# Binding the Helical Surface of a LuxR-Family Regulator

A phenylalanine projects from a helix of the target, a two-component transcriptional regulator of the LuxR family, amid nonpolar side chains bordered by charged residues and loops. The starting design against this site is a minibinder of 93 residues. All structures and binding outcomes here are computed predictions, with no laboratory measurement behind them.

Target sequence: MLSALIVEDHEESRDWLAGLLEEAFPDIVVESVGTLAGAEAILSVRSFSLALVDISLPDGCGVDLVKSLNRSAQETYVVMATIHDDDGHLFAALQAGAHGYLLKDQPRARLRSQLQGIARGEPPLSPSVARRMLRHFRRMESSAEEVPDLSERETEVLRLLARGFTRTDIAGALGIAASTVATYTKSIYRKLGVSGRAEAALQAARLGVVNSDH

Starting binder: RRRAARLRRRYRRLQREFERARRKRNPGKMAKVIRRFLRFLKKNDLFDAEPWISLFDRFLKNARRRGLGFNYLRIFFLIFGSEFYQFLFEKDQ

Backbone model:
Amino acid sequence: MLSALIVEDHEESRDWLAGLLEEAFPDIVVESVGTLAGAEAILSVRSFSLALVDISLPDGCGVDLVKSLNRSAQETYVVMATIHDDDGHLFAALQAGAHGYLLKDQPRARLRSQLQGIARGEPPLSPSVARRMLRHFRRMESSAEEVPDLSERETEVLRLLARGFTRTDIAGALGIAASTVATYTKSIYRKLGVSGRAEAALQAARLGVVNSDH
Amino acid sequence: RRRAARLRRRYRRLQREFERARRKRNPGKMAKVIRRFLRFLKKNDLFDAEPWISLFDRFLKNARRRGLGFNYLRIFFLIFGSEFYQFLFEKDQ
């Protein structure tokens, strides 16, 4: 059974969104709550196939709920439905695991069509949001030139060192001798200007070599 | 109209492969699926995909130094899927 949770603090907006979902999915069962705490409470006893989550809630930020849902064993399809179109909220929501981001100020027919498109595999992403994400990636790639000149293998070893892997574990993971890992480690320390693992891990974090999402 | 349905079916296949790799938390496979999607877009002349191929190739090259970002790969697939469907709707209109 298709079921949806709406998390939105204004009663009129909750009713408006419920109507929109029922138009897009005629047999959908819709529940709505007005607060982050209310959402956490209902999620403790029920699961949903879809969630529409507003960013600004009276008791917190809807992005935190997205993080909780993404860590759940149950696969809830989470779409932000909000008036916020600034880059900070946009990036935070998508990085937290949101499957889409819809601006509520778009025409109702467009929002209905985007929701209906979920069943067809269409990402529920407003066009302006997609363009802003593309600009973000372009900026990110233009600034990447300032990393030290580590070889591909040195970068792999540094990443594993920064994550706490032992020399033996790194050797096993990369299929090389432990003595070869030691040689790479010495080269990495020299190139970064550090004297040990703790300093190397700090440099890896500052240079963006370590994946921040794990 | 028949072309659009065929293109949509191939996209759905790529989407299923991407979701499988995501569930297994396999960023290498996720990146491979994205590259196949971009080649699919270019081969079918849906729009000028070359700037997007260049952007993604630079991202992958630099990701070796930063680590392959699981959520960034997911976001790339969302963006390219959104542009694919926007283009299909414009052509079907």

That phenylalanine, F137, meets binder L55 on helix 3 and Y72, I75, F76 and I79 on helix 4. Binder helix 1 hydrogen-bonds to the backbone of target R120 and G121. Each round applies swaps to the working design, the best binder so far.

## The rim and the face of helix 4

Round 1 tests R25K and A63D, and predicted binding is judged about equal to the starting design's. Binder R25, in a loop, only grazes target H214, while K25 has no lasting contact, nor does either residue at position 63. Neither swap is kept.

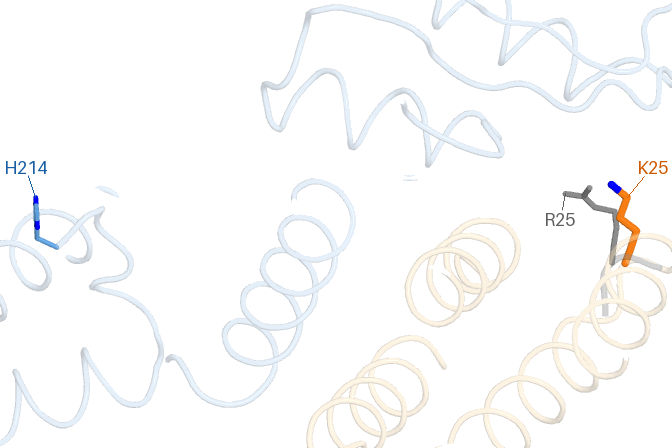
R25K near target H214, with the old side chain in gray, the new in orange and the target in blue. These views use one predicted model apiece and draw its polar contacts as dashes; a bond that most other predictions lack is treated as absent in the text.

Round 2 combines N62D, F76Y and E83I, with little change in predicted binding. Binder position 62 loses its hydrogen bond to target E141, and Y76 rests on target F137 as the phenylalanine did. Binder I83 packs against target L134, where the glutamate only brushed target A130. Gains and losses may cancel, and the working design stands.

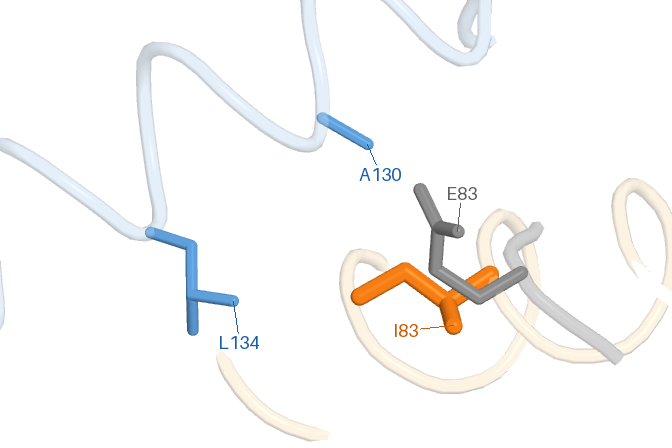
E83I with target A130 and L134.

In round 3, the binder bearing L78A and Q86F is predicted to engage the target less tightly. Binder L78 lies against target H99 and P123, whereas alanine scarcely reaches P123 and L125. Binder F86 improves contact with target P127, apparently too little to offset the lost packing. Both swaps are dropped.

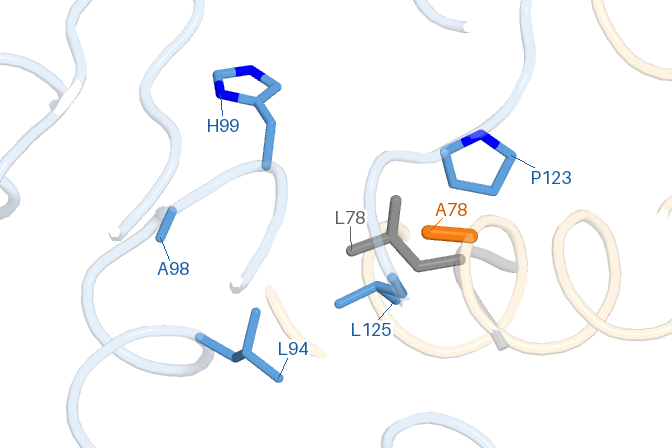
L78A among target L94, A98, H99, P123 and L125.

After R22P, F59I and F76W in round 4, the modelled hold is far looser, and the variant is discarded. The original residues form a salt bridge to target E75 and pack against target E141 and F137, respectively. The variant cannot be placed reliably, so its contacts are unknown. Proline may disrupt helix 1, or tryptophan may crowd the interface.

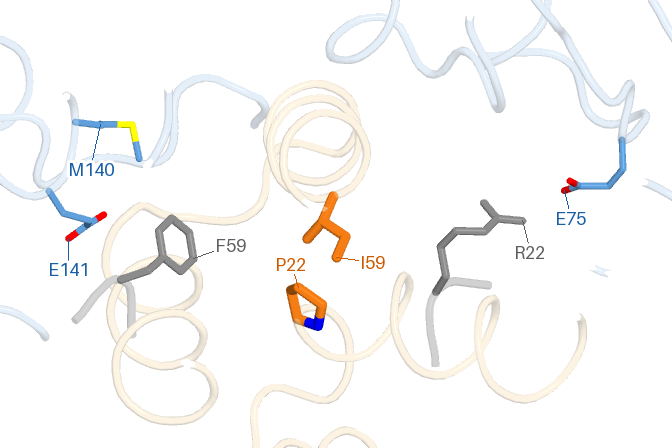
F59I and R22P with target E75, M140 and E141, the variant laid onto the earlier design's pose.

## The binder's connecting loop and the target's 120s loop

Carrying A63V and G69D in round 5, the binder is expected to bind much like the working design, which stays. Neither position, on helix 3 or the following loop, touches the target steadily before or after. The salt bridge from binder R66 to target E141 disappears without evident cost.

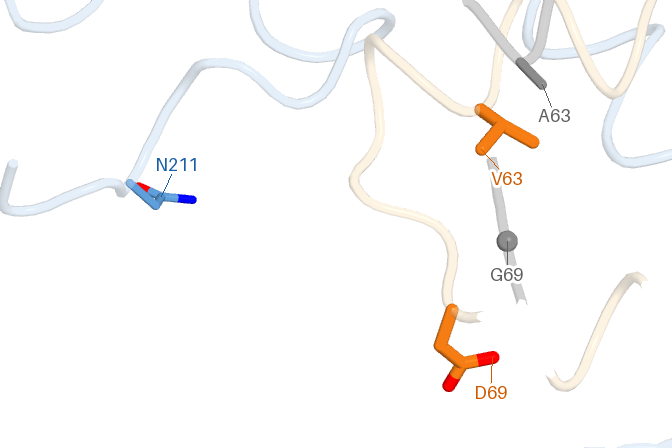
G69D and A63V with target N211.

Round 6 pairs G69D with Y85F, and predicted affinity stands above that of the working design. Binder D69 still makes no stable contact. Lacking the hydroxyl, binder F85 gives up a hydrogen bond to the backbone of target R120 but stays against target E122 and P123. Elsewhere, binder R8 gains a salt bridge to target E122, and binder R58 and Y72 reach target E141 and M140, respectively. Round 5 suggests that G69D contributes little, so Y85F may let the interface settle differently. Both swaps are carried forward.

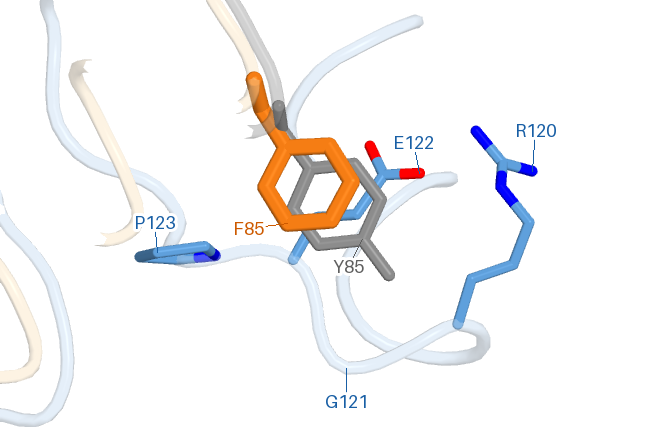
Y85F beside target R120, G121, E122 and P123.

## The nonpolar patch and its charged border

Round 7 tests I79Y and F80Y, and predicted binding is judged far worse. Binder I79 sits against target M133, L134 and F137; tyrosine reaches A130 but leaves F137. Binder position 80 loses its contact with target L134. Larger, hydroxyl-bearing side chains may fit this nonpolar patch poorly, and both are rejected.

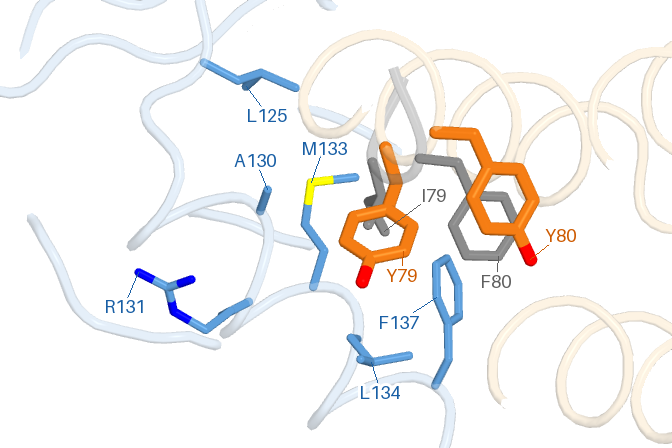
I79Y and F80Y with target L125, A130, R131, M133, L134 and F137.

Round 8 brings Y11R, I75L and L78N, and a large decrease in predicted binding rules them out. Beforehand, binder Y11 hydrogen-bonds to the backbone of target G121, I75 covers target L94, Q95 and F137, and L78 meets target H99. No dependable pose emerges afterwards. Losing the leucine at 78 may matter, as suspected in round 3, but the swaps cannot be separated.

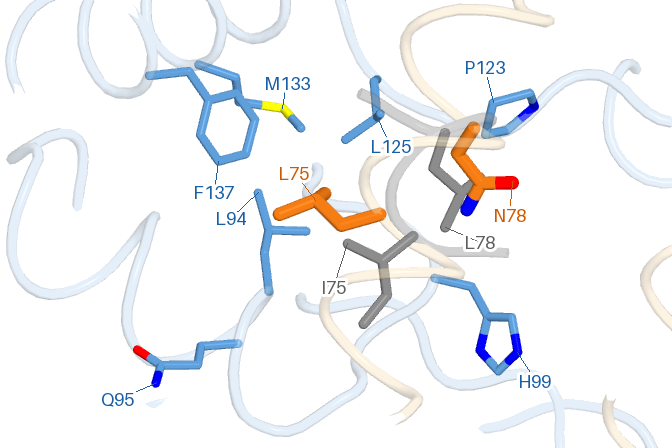
I75L and L78N with target L94, Q95, H99, P123, L125, M133 and F137.

With R8D, N62L and F89M in round 9, the binder engages the target less tightly in the model. Binder position 8 loses its salt bridge to target E122, and position 62 trades a hydrogen bond to target E141 and packing on A144 for contact with M140. Binder position 89 has little contact either way. No single cause stands out, and the swaps are dropped.

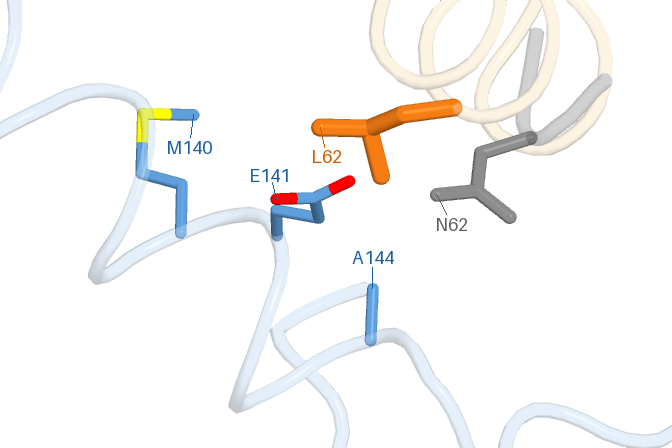
N62L with target M140, E141 and A144, the old binder laid onto the new pose.

After E83L and Q86E in round 10, the binder is predicted to hold on more tightly. Binder L83 settles against target P127, A130 and R131, which the glutamate only skimmed. Binder E86 stays on target P127 and exchanges a hydrogen bond to target R110 for a salt bridge to R131. The pair plausibly puts nonpolar bulk where it can pack and negative charge where it finds a partner. Both join the working design.

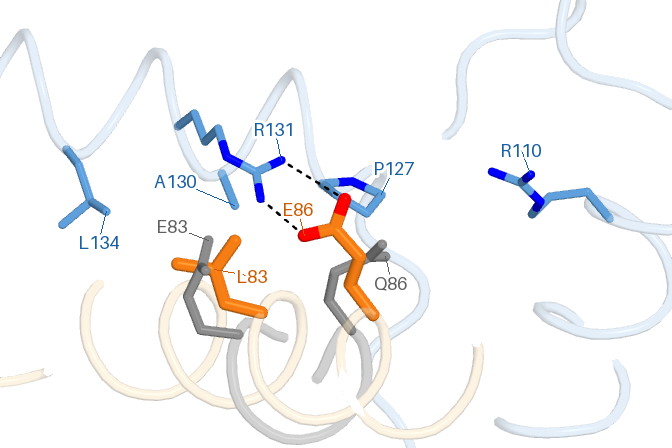
E83L and Q86E with target R110, P127, A130, R131 and L134.

## Around target F91 and F137

Carrying I75W, F76I and S82L in round 11, the binder is predicted to bind far worse and is set aside. Binder W75 leaves target Q95 and F137 for F91, M133 and H136, while I76 still touches target F137. Binder L82 lacks the serine's hydrogen bond to the backbone of target L125, and helix 3 loses its polar links to target E141. The added bulk at 75 and 82 may shift the whole binder.

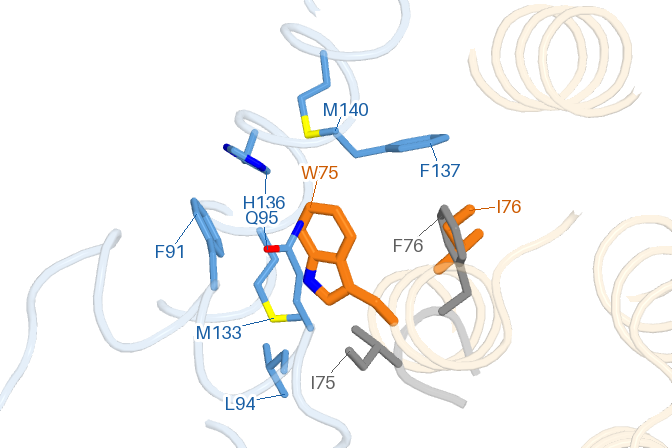
I75W and F76I with target F91, L94, Q95, M133, H136, F137 and M140.

Round 12 applies Y72M, I79F and F85N, and computed affinity falls far below that of the working design, which stays. The replaced residues span much of the target site: Y72 covers target F91, Q95, F137 and M140, I79 the patch around target L134, and F85 target E122 and P123. Without a trustworthy new pose, contacts cannot explain the result, although an aromatic ring at binder position 79 again accompanies a large loss.

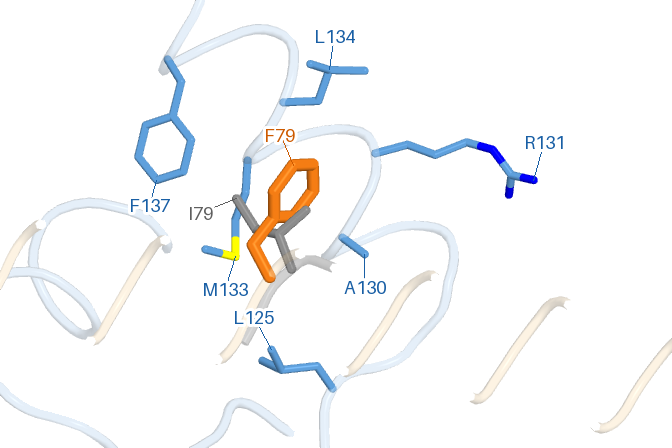
I79F with target L125, A130, R131, M133, L134 and F137.

Round 13 tests R8L, N62R and Y72I, and predicted binding is judged about equivalent. Binder L8 loses the salt bridge to target E122, while R62 takes over binder R66's bridge to target E141. Binder I72 keeps contact with target F91, Q95 and F137 but loses M140 and the hydrogen bond to Q95. Packing may therefore matter more here than the hydroxyl. Nothing is carried forward.

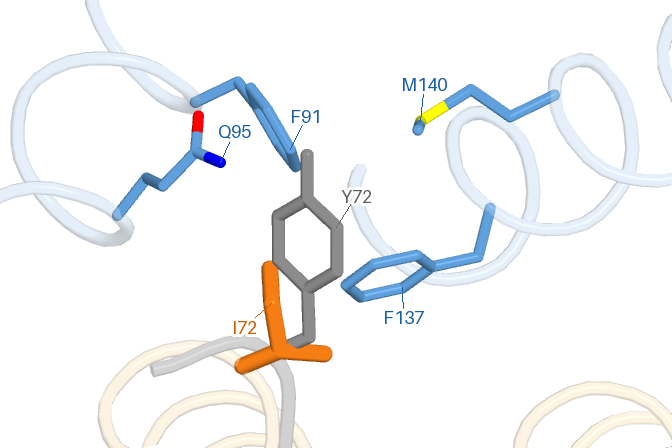
Y72I with target F91, Q95, F137 and M140.

Round 14 makes F76H and E86D, with no clear change in predicted binding. Binder H76 still presents a ring to target F137. Binder D86 retains target P127 and the salt bridge to R131, adding another to target R110. Ring and charge are both preserved, which may explain the tolerance, and the working design remains.

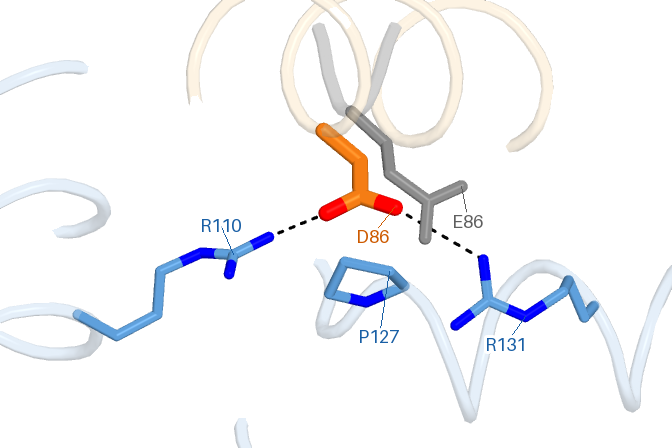
E86D with target R110, P127 and R131.

## Along helix 4, from target Q95 to R131

In round 15, the binder bearing R8Y, N71Q and G81S is predicted to engage the target more tightly. Binder Y8 gives up the salt bridge to target E122, but packs against target R120 and hydrogen-bonds to its backbone, where arginine placed like charges together. Binder Q71 still touches target Q95 without the former backbone hydrogen bond, and S81 rests on target P123, which glycine hardly reached. Relieved repulsion and closer packing may both contribute. All three swaps are kept.

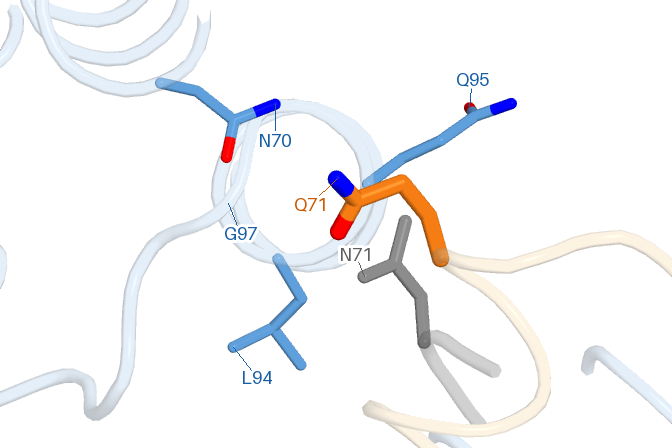
N71Q with target N70, L94, Q95 and G97.

After R65I and S82D in round 16, the modelled hold is looser, and neither swap is kept. Binder position 65 trades a hydrogen bond to the backbone of target A144 for packing against target V147, L150, T155 and V209. Binder D82 touches target L125 and A130 but loses the serine's bond to the L125 backbone. The lost bonds, or a charge in nonpolar surroundings, may outweigh the new packing.

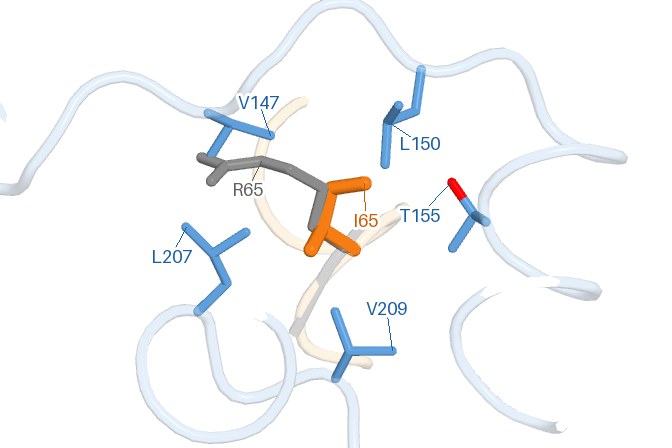
R65I with target V147, L150, T155, L207 and V209, the old binder laid onto the new pose.

Carrying Y72L and E86K in round 17, the binder is expected to bind worse. Binder L72 keeps target F91 and F137 but misses Q95 and M140. Binder K86 puts a positive charge beside target R131, where there was a salt bridge. Repulsion is a plausible cause, though reduced packing may share in it, and both swaps are dropped.

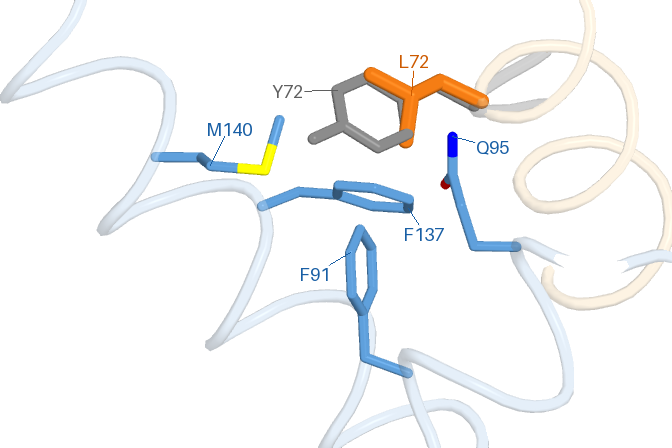
Y72L with target F91, Q95, F137 and M140, the old binder laid onto the new pose.

Round 18 introduces W52E and I75T, and predicted affinity stands about level with that of the working design, which is retained. Binder position 52 exchanges packing against target L134 for a salt bridge to target R138. Binder T75, branched like isoleucine, keeps target L94 and F137 and hydrogen-bonds to Q95, perhaps compensating for its smaller nonpolar surface.

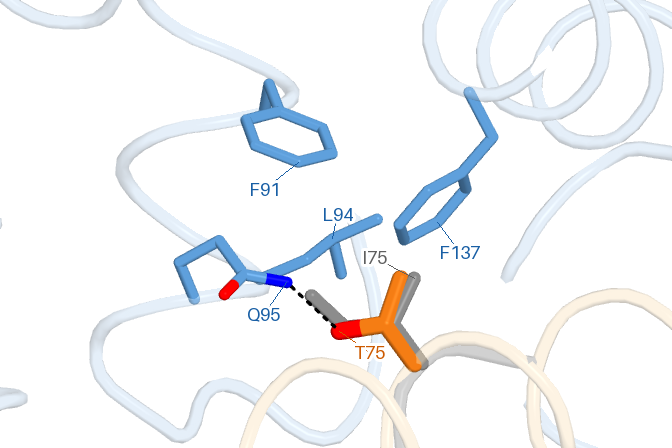
I75T with target F91, L94, Q95 and F137.

## The interface as a whole

The best design is that of round 15, carrying R8Y, G69D, N71Q, G81S, E83L, Y85F and Q86E. Its predicted binding is far better than the starting design's, and its interface is modelled with confidence.

Final binder: RRRAARLYRRYRRLQREFERARRKRNPGKMAKVIRRFLRFLKKNDLFDAEPWISLFDRFLKNARRRGLDFQYLRIFFLIFSSLFFEFLFEKDQ

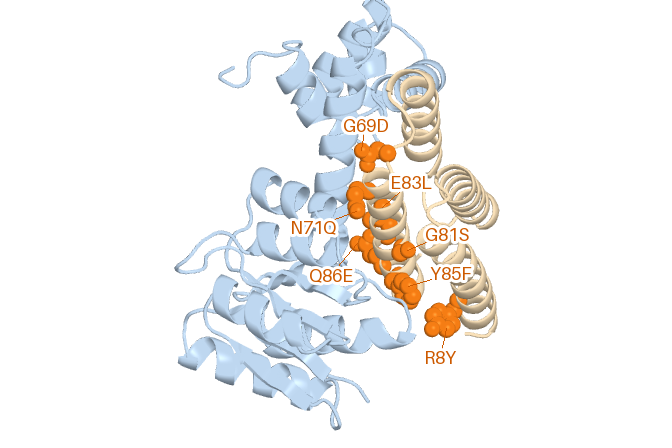
The final complex, with the target in pale blue, the binder in pale orange and side chains that differ from the start as orange spheres.

Because the swaps come in groups, preferences at single positions remain inferences. The predictions favor a binder whose helix 4 covers target L94, M133, L134 and F137 with compact, branched side chains: isoleucine or threonine at 75 and isoleucine at 79. Around these, they favor broad packing at binder position 72, a single ring at 76, leucine at 78 and 83, phenylalanine at 85, and a serine at 82 that can bond to the target backbone.

At the border, they favor an acid at binder position 86 facing target R131, and tyrosine at 8 against target R120, while binder positions 25, 52 and 63 appear more forgiving. They weigh against bulky rings at 75 or 79, shrinking the side chain at 78, bulk or charge at 82, a positive charge at 86, and proline within helix 1.